# Minibinder contacts on a colicin D immunity protein domain

A cysteine set in an acidic stretch of helix is the most distinctive residue of this site, which belongs to a colicin D immunity protein domain-containing protein from a Gammaproteobacteria bacterium. The structures here were modeled rather than measured, so every effect on binding is a prediction too.

Target sequence: MITINLRESLIDLLRIIASVDEQLNYEKRVPIENVLDELICGWFDDLYNPNTTLFETAFNSQERRELDRFNYFFEKYVESIPDSPKLIDLQTSDEWKKIQSLANDTINKCGWDE

Starting binder, 71 residues: MRFRRRSGRWRKYREKFDKIVDEVIEEARKLAGGNEEVLVSSISLYVFRKFPNLPLIYQTRLLIRAVFKVQ

The two are predicted to dock like this:
Amino acid sequence: MITINLRESLIDLLRIIASVDEQLNYEKRVPIENVLDELICGWFDDLYNPNTTLFETAFNSQERRELDRFNYFFEKYVESIPDSPKLIDLQTSDEWKKIQSLANDTINKCGWDE
Amino acid sequence: MRFRRRSGRWRKYREKFDKIVDEVIEEARKLAGGNEEVLVSSISLYVFRKFPNLPLIYQTRLLIRAVFKVQ
């Protein structure tokens, strides 16, 4: 079985969500894709699958509880953000600012702030 | 969730992503030469060769999706 680095990928995703600078850097690396669409689909479609062995192997129970909490609010706040916004418009959104703050809180509570 | 039902753009993005996943699987089967024992490792090899400049997040998504589809 190959190693799938779910842990590092999901933590990296949170770091991008939490940081205006990381979002800007991401946009430069993939200029043809919308940053919000990538972050949403990456999280909800592929990386956040809490009932899988891969996920339960990647994160301990405390980390999984924090990720579940982030997922609940991420899903809730994203509802009010338009599809595929320009990054500058996204970064002025009050709802996106809340999501960024929640991502940072999750990172800090899990000790991923490096 | 209401967000999911509204997003027509996300459907098109998801469909495009799925086509890339199908390409990954197809090319990995060629690398494996029909040997199912090395198909999963061939998927990993193809993803890292084909998409070395994309973020780890994107590579991981391809790996997860392709491995799920072939098992």
């Amino acid at each position: 079985m190959i190693t799938i680095n779910l842990r590092e990928s999901l933590i990296d995703l949170l770091r991008i969500i939490a940081s205006v600078d990381e979002q800007l850097n991401y946009e430069k690396r993939v200029p043809i894709e919308n940053v919000l669409d990538e972050l949403i689909c990456g999280w909800f479609d592929d990386l956040y699958n809490p009932n899988t062995t891969l996920f339960e192997t990647a994160f301990n129970s405390q980390e999984r509880r924090e990720l579940d909490r982030f997922n609940y609010f991420f899903e809730k706040y994203v509802e009010s953000i338009p599809d595929s916004p320009k990054l500058i418009d996204l970064q002025t959104s009050d709802e996106w600012k809340k999501i960024q703050s929640l991502a940072n809180d999750t990172i800090n509570k899990c000790g991923w702030d490096e | 969730m209401r967000f999911r039902r509204r997003s027509g753009r996300w459907r098109k993005y998801r469909e495009k992503f799925d086509k890339i996943v199908d390409e990954v699987i197809e090319e990995a089967r060629k690398l494996a030469g029909g040997n199912e024992e090395v198909l999963v490792s061939s998927i990993s090899l193809y993803v890292f060769r084909k998409f070395p400049n994309l973020p780890l997040i994107y590579q991981t998504r391809l790996l997860i999706r392709a491995v799920f589809k072939v098992q």

The cysteine is target C41. Each design edited the parent sequence, meaning the best binder up to that point.

## The N-terminal loop and helix 3

Design 1 combined R2I and I64R. Binder R2, in the N-terminal loop, had formed a salt bridge with target E79, and I64 in helix 3 had rested on target I4. The pair was predicted to impair binding and was dropped. I2 only grazed target E75 and E79, while R64 kept the I4 contact and hydrogen-bonded to the backbone of target D46. That bond may not have repaid the lost salt bridge.

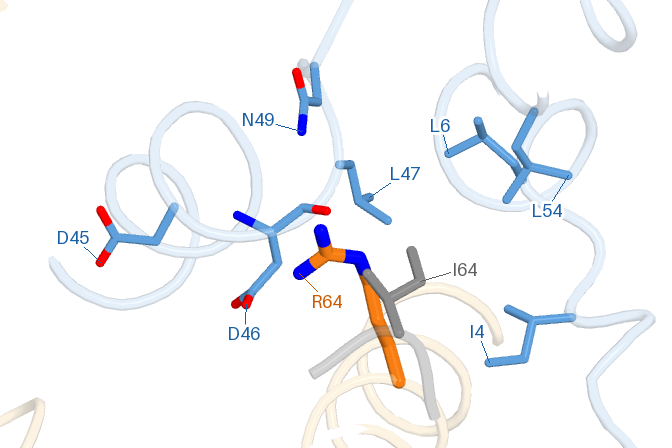
I64R near target I4, D46 and L47, with the old side chain gray, the new one orange and target residues blue. Here and below, any dashes link polar atoms that lie close in one sampled model; only those that persist from model to model count as bonds in the text.

Design 2 made S7G, at a loop position with no lasting target contact, and R65K, at a helix 3 arginine paired with target D46. It was inferior by the score, so the parent sequence stayed. G7 made no stable contact either, and K65 still bridged to D46. The contacts offered no clear explanation, though glycine can loosen a loop and lysine has fewer hydrogen-bond donors than arginine.

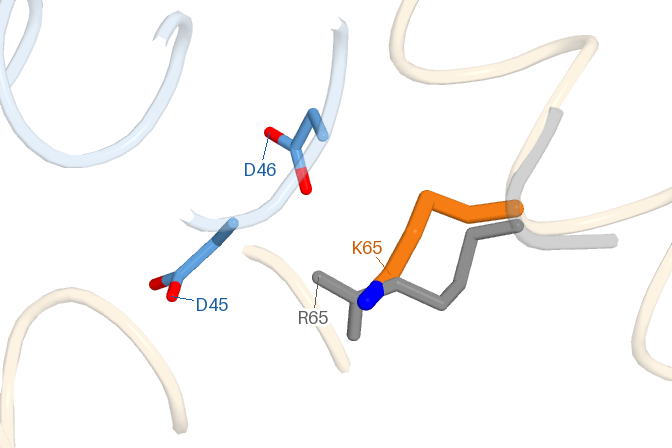
R65K beside target D45 and D46.

## Helix 2 and the ends of the target

Design 3 introduced V40A and S44Q, at helix 2 positions that both lay against target I2. These edits were predicted to improve binding and were carried forward. Both new residues still touched I2, and binder L56 and L63 now reached target N5 and I4, respectively. A smaller residue at 40 and a longer one at 44 may together have seated the target's N-terminal segment better.

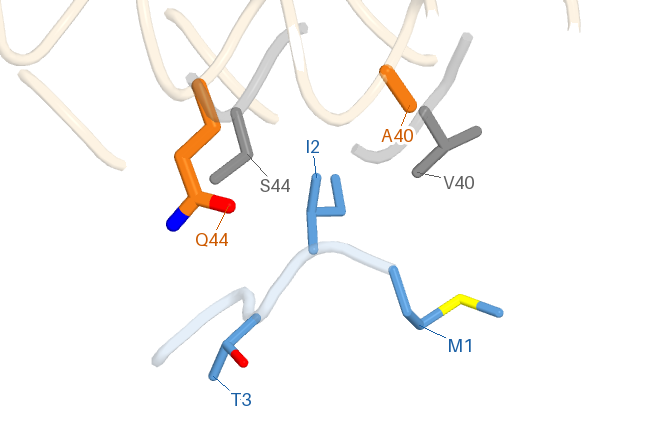
V40A and S44Q alongside target M1, I2 and T3.

Design 4 tried R2E and A40I. In this parent sequence, binder R2 was paired with target E75, and A40 touched target I2. The result was predicted to bind worse and was discarded. E2 scarcely met E75, I40 scarcely met I2, and the new contacts of binder L56 and L63 vanished. A carboxylate is a poor partner for glutamate, and isoleucine may have been too bulky to sit as alanine had.

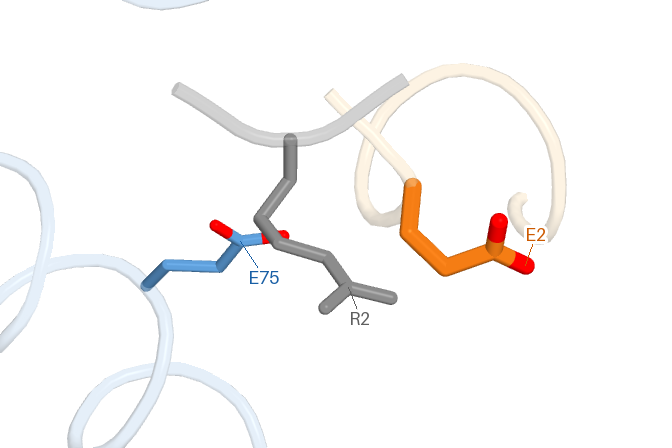
R2E near target E75.

## The approach to helix 3

Design 5 carried L54Y and I57V. Binder L54, in the loop before helix 3, had only brushed target R29, V30 and P31, while I57 had lain against target S9, D12 and L13. This design was superior by the score and became the parent sequence. Y54 settled onto V30 and P31, and V57 touched target L13 and L47. The broad ring probably covered the nonpolar loop better than leucine, although valine may have contributed as well.

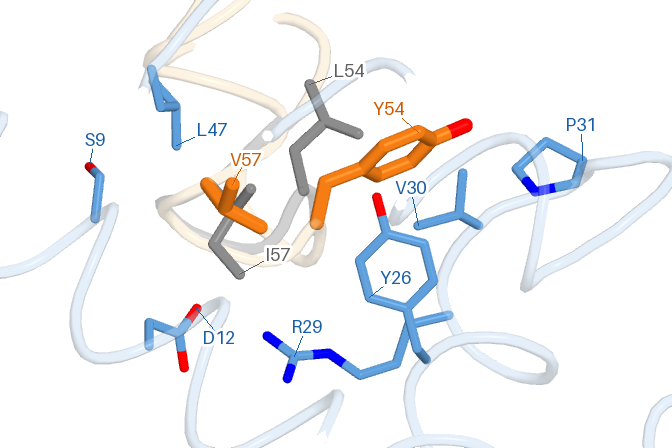
L54Y and I57V with target S9, D12, Y26, R29, V30, P31 and L47.

## Contacts with the target's nonpolar side chains

Design 6 paired F3Y with L63T. Binder F3 had contacted target I40 and F44, and L63 in helix 3 had contacted target I4. The edits were expected to hurt and were not kept. Y3 held only F44, and T63 had no consistent partner. Both edits put a hydroxyl where a purely nonpolar side chain had been, and either loss of packing could have mattered.

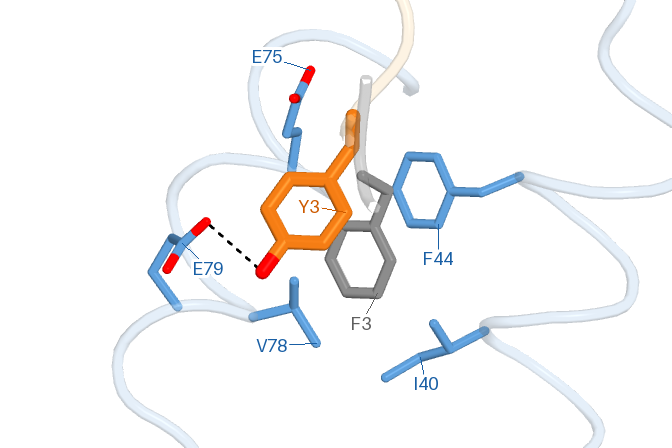
F3Y among target I40, F44, E75, V78 and E79.

Design 7 made Q44F and R65Y. Binder Q44 had touched target I2 and hydrogen-bonded to the backbone of T3, while R65 had formed salt bridges with target D45 and D46. The combination was predicted to be strongly deleterious and was set aside. Binder F44 kept the I2 contact but had no side-chain donor for T3, and Y65 made no steady contact. Losing both polar attachments was the likely cost.

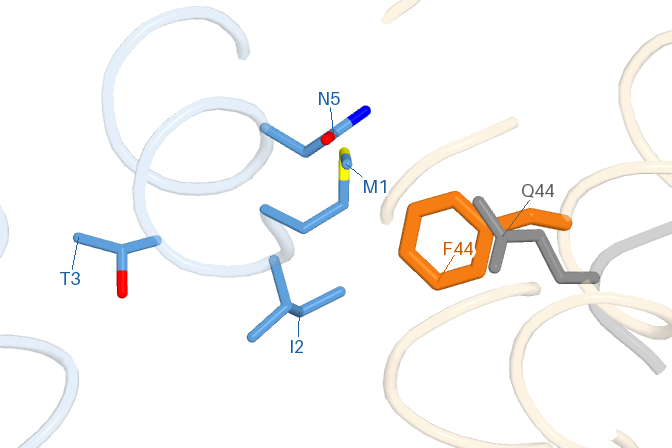
Q44F beside target M1, I2, T3 and N5.

Design 8 brought in R6F and E23N. Binder R6, in the N-terminal loop, had paired with target E79, whereas E23 in helix 1 had no regular target partner. The design was predicted to bind better and took over as the parent sequence. F6 nestled against target F44, E75 and V78, and N23 remained uninvolved. Nearby, binder R5 gained a salt bridge to E75, R9 bonded to the V78 backbone, and the W10 backbone bonded to target D83. The ring plausibly anchored the loop on a nonpolar patch, though its effect was not separated from that of E23N.

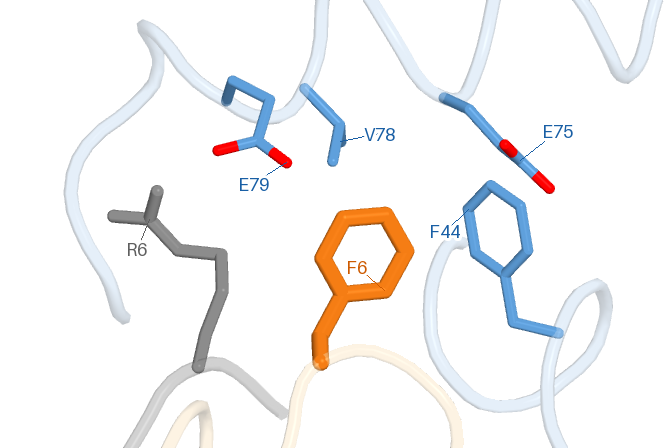
R6F against target F44, E75, V78 and E79.

## The acidic helix around the cysteine

Design 9 tested R61E and I64V, both in helix 3. Binder R61 had bridged to target E38 and D46, bonded to the E38 backbone, and lain across G42 and L47; I64 had touched target I4. Binding was predicted to be much worse, and the edits were rejected. E61 kept its packing but brought negative charge close to E38 and D46, while V64 still reached I4. Repulsion in place of attraction was the most likely cause.

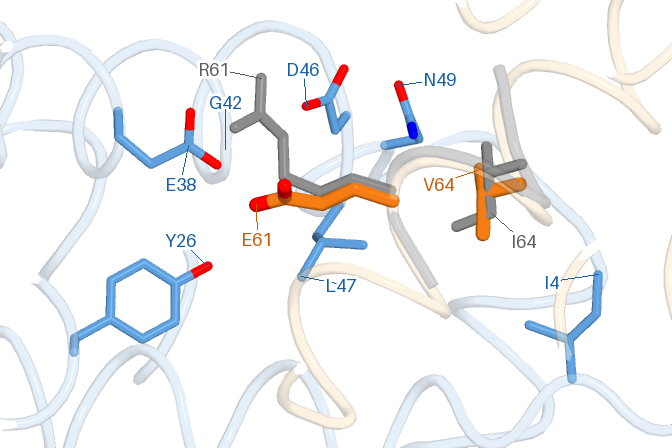
R61E and I64V with target I4, E38, G42, D46 and L47.

Design 10 combined W10H and R14M. Binder W10, just before helix 1, had covered target D37, I40 and C41 and hydrogen-bonded to D83. R14, within that helix, had touched C41 and paired with target D45. These edits were expected to hurt considerably and went no further. H10 and M14 each retained only C41. A smaller, more polar ring and the missing salt bridge could each have weakened the hold on this helix.

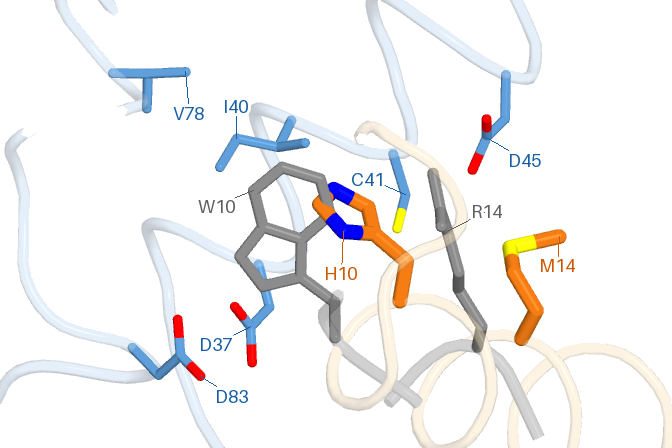
W10H and R14M around target D37, I40, C41, D45 and D83.

Design 11 tried W10F and Q44R, replacing the same tryptophan and the glutamine that met target I2 and the T3 backbone. The pair was predicted to be about neutral, leaving the parent sequence in place. F10 still covered target D37, I40 and C41 but lost D83, and R44 preserved both of glutamine's interactions. Binder R4 also gained a salt bridge with target D45. Keeping the main packing and the backbone bond apparently sufficed, though gains and losses may have canceled.

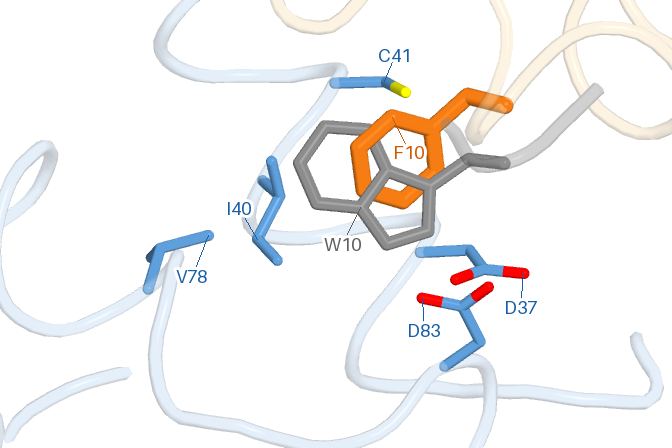
W10F by target D37, I40, C41, V78 and D83.

Design 12 joined W10Y to R65Y. Binder W10 had spanned target D37, I40, C41 and D83, and R65 had paired with target D46. The design was far inferior by the score and was dropped. Y10 barely reached C41, and Y65 again found no stable partner. Since phenylalanine had fitted at 10, tyrosine's hydroxyl may have been awkward there, but the lost salt bridge could also explain the drop.

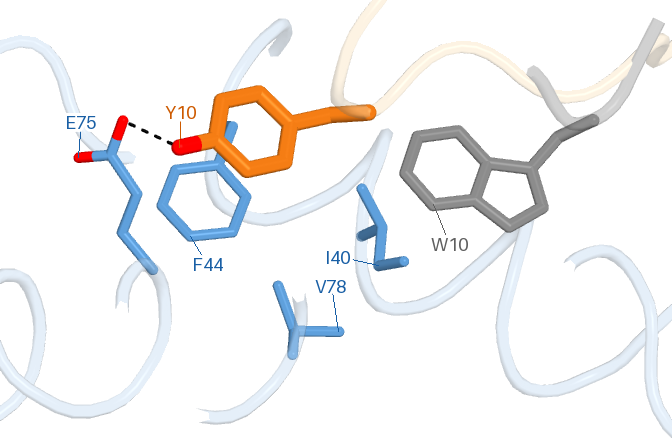
W10Y with target I40, F44, E75 and V78, the old binder overlaid on the new pose.

## The loop into helix 1 and its neighbors

Design 13 made R9I and F17W. Binder R9 had bonded to the backbones of target V78 and I81 and formed a salt bridge with D83; F17 in helix 1 had just grazed target D46. The edits were predicted to impair binding severely and were not retained. I9 merely touched D83, W17 remained marginal, and binder F6 lost its hold on target F44, E75 and V78. Arginine's polar bonds may have been holding the loop in position.

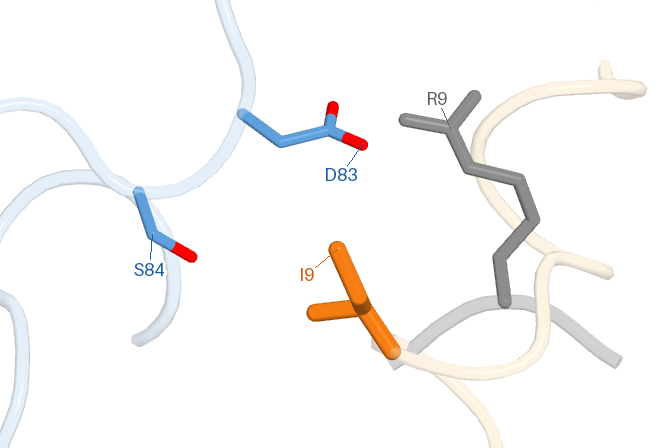
R9I near target D83 and S84, the old binder overlaid on the new pose.

Design 14 carried R14I and L63K. Binder R14 had contacted target C41 and D45, and L63 had rested on target I4. This pair was predicted to be highly deleterious, so the parent sequence stood. I14 kept C41 without the D45 salt bridge, K63 made no lasting contact, and binder W10 lost its hydrogen bonds to target D83. Both edits seemed mismatched, removing charge beside an aspartate and adding it beside an isoleucine.

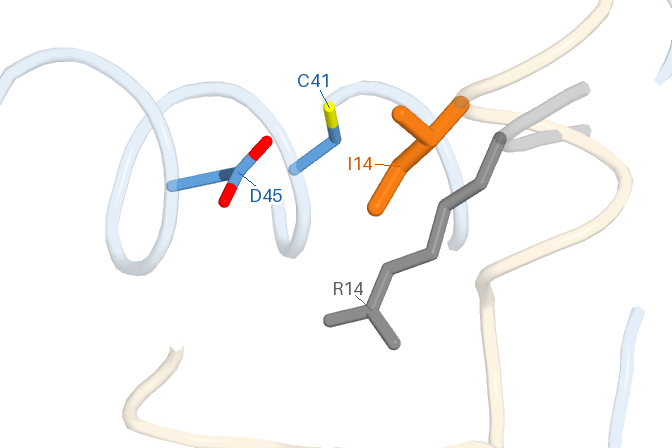
R14I next to target C41 and D45.

Design 15 introduced F6Y and L56N. Binder F6 had sat against target F44, E75 and V78, and L56 in helix 3 against target E8. The design was predicted to bind worse and was discarded. Y6 kept only F44, N56 hydrogen-bonded to target S9 instead, and binder W10 let go of target D83. The added hydroxyl may have displaced the ring, although the loss of leucine's packing could also have counted.

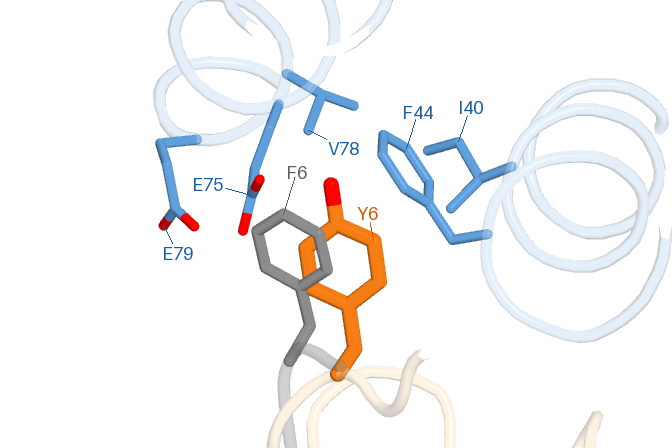
F6Y among target I40, F44, E75, V78 and E79.

Design 16 paired R9M with R65V. Binder R9 had engaged target D83 and the V78 and I81 backbones, and R65 had bridged to target D46. The edits were expected to hurt badly and were left out. M9 shifted to target S84, V65 only touched D46, and binder W10 lost its bonds to D83. Neither nonpolar side chain could replace arginine's salt bridge, which probably explained much of the loss.

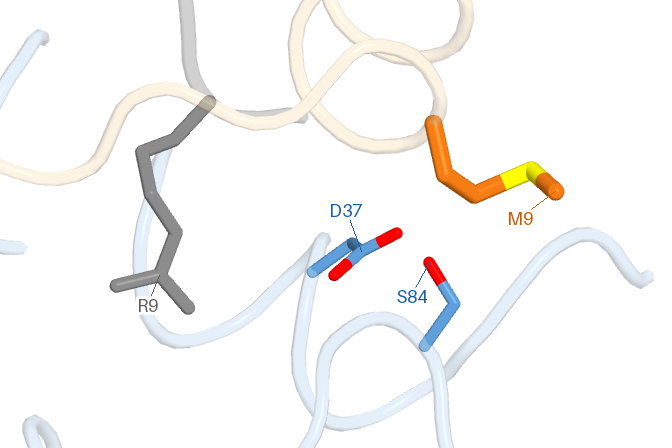
R9M near target D37 and S84, the old binder overlaid on the new pose.

## What the target wants from a binder

Design 8 was the best overall, carrying R6F, E23N, V40A, S44Q, L54Y and I57V. It was predicted to bind far better than the starting binder, with a confidently modeled interface.

Final binder: MRFRRFSGRWRKYREKFDKIVDNVIEEARKLAGGNEEVLASSIQLYVFRKFPNYPLVYQTRLLIRAVFKVQ

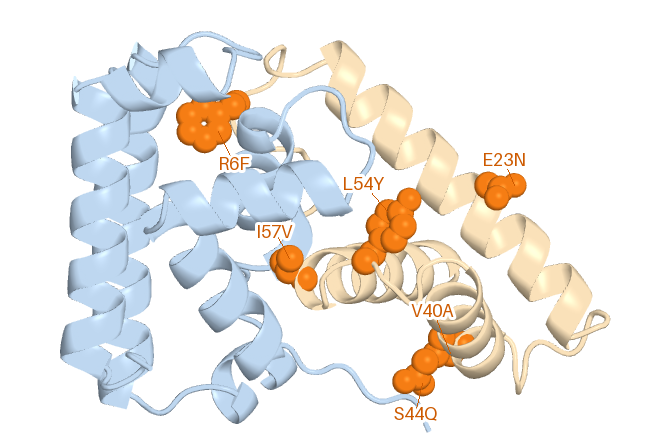
The whole final complex, with the target pale blue, the binder pale orange and side chains that differ from the start as orange spheres.

Because edits came in pairs, the preferences at single positions remain inferences. The predictions favored arginines facing the target's acids: binder R9 at D83, R14 at D45, R61 at E38 and D46, and R65 at D46. Between these they favored aromatic packing, with binder F6 on target F44 and V78, tryptophan or perhaps phenylalanine at 10 over target I40 and C41, and Y54 on target V30 and P31, accompanied by V57 on target L13.

Along the target's N-terminal segment, the models preferred a small residue at binder 40, a long hydrogen-bond donor at 44 for the T3 backbone, and nonpolar side chains at 63 and 64 against I4. They argued against acidic residues facing the target's carboxylates, uncharged replacements for the key arginines, polar residues at 63, and tyrosine in place of the rings at binder positions 3, 6 and 10.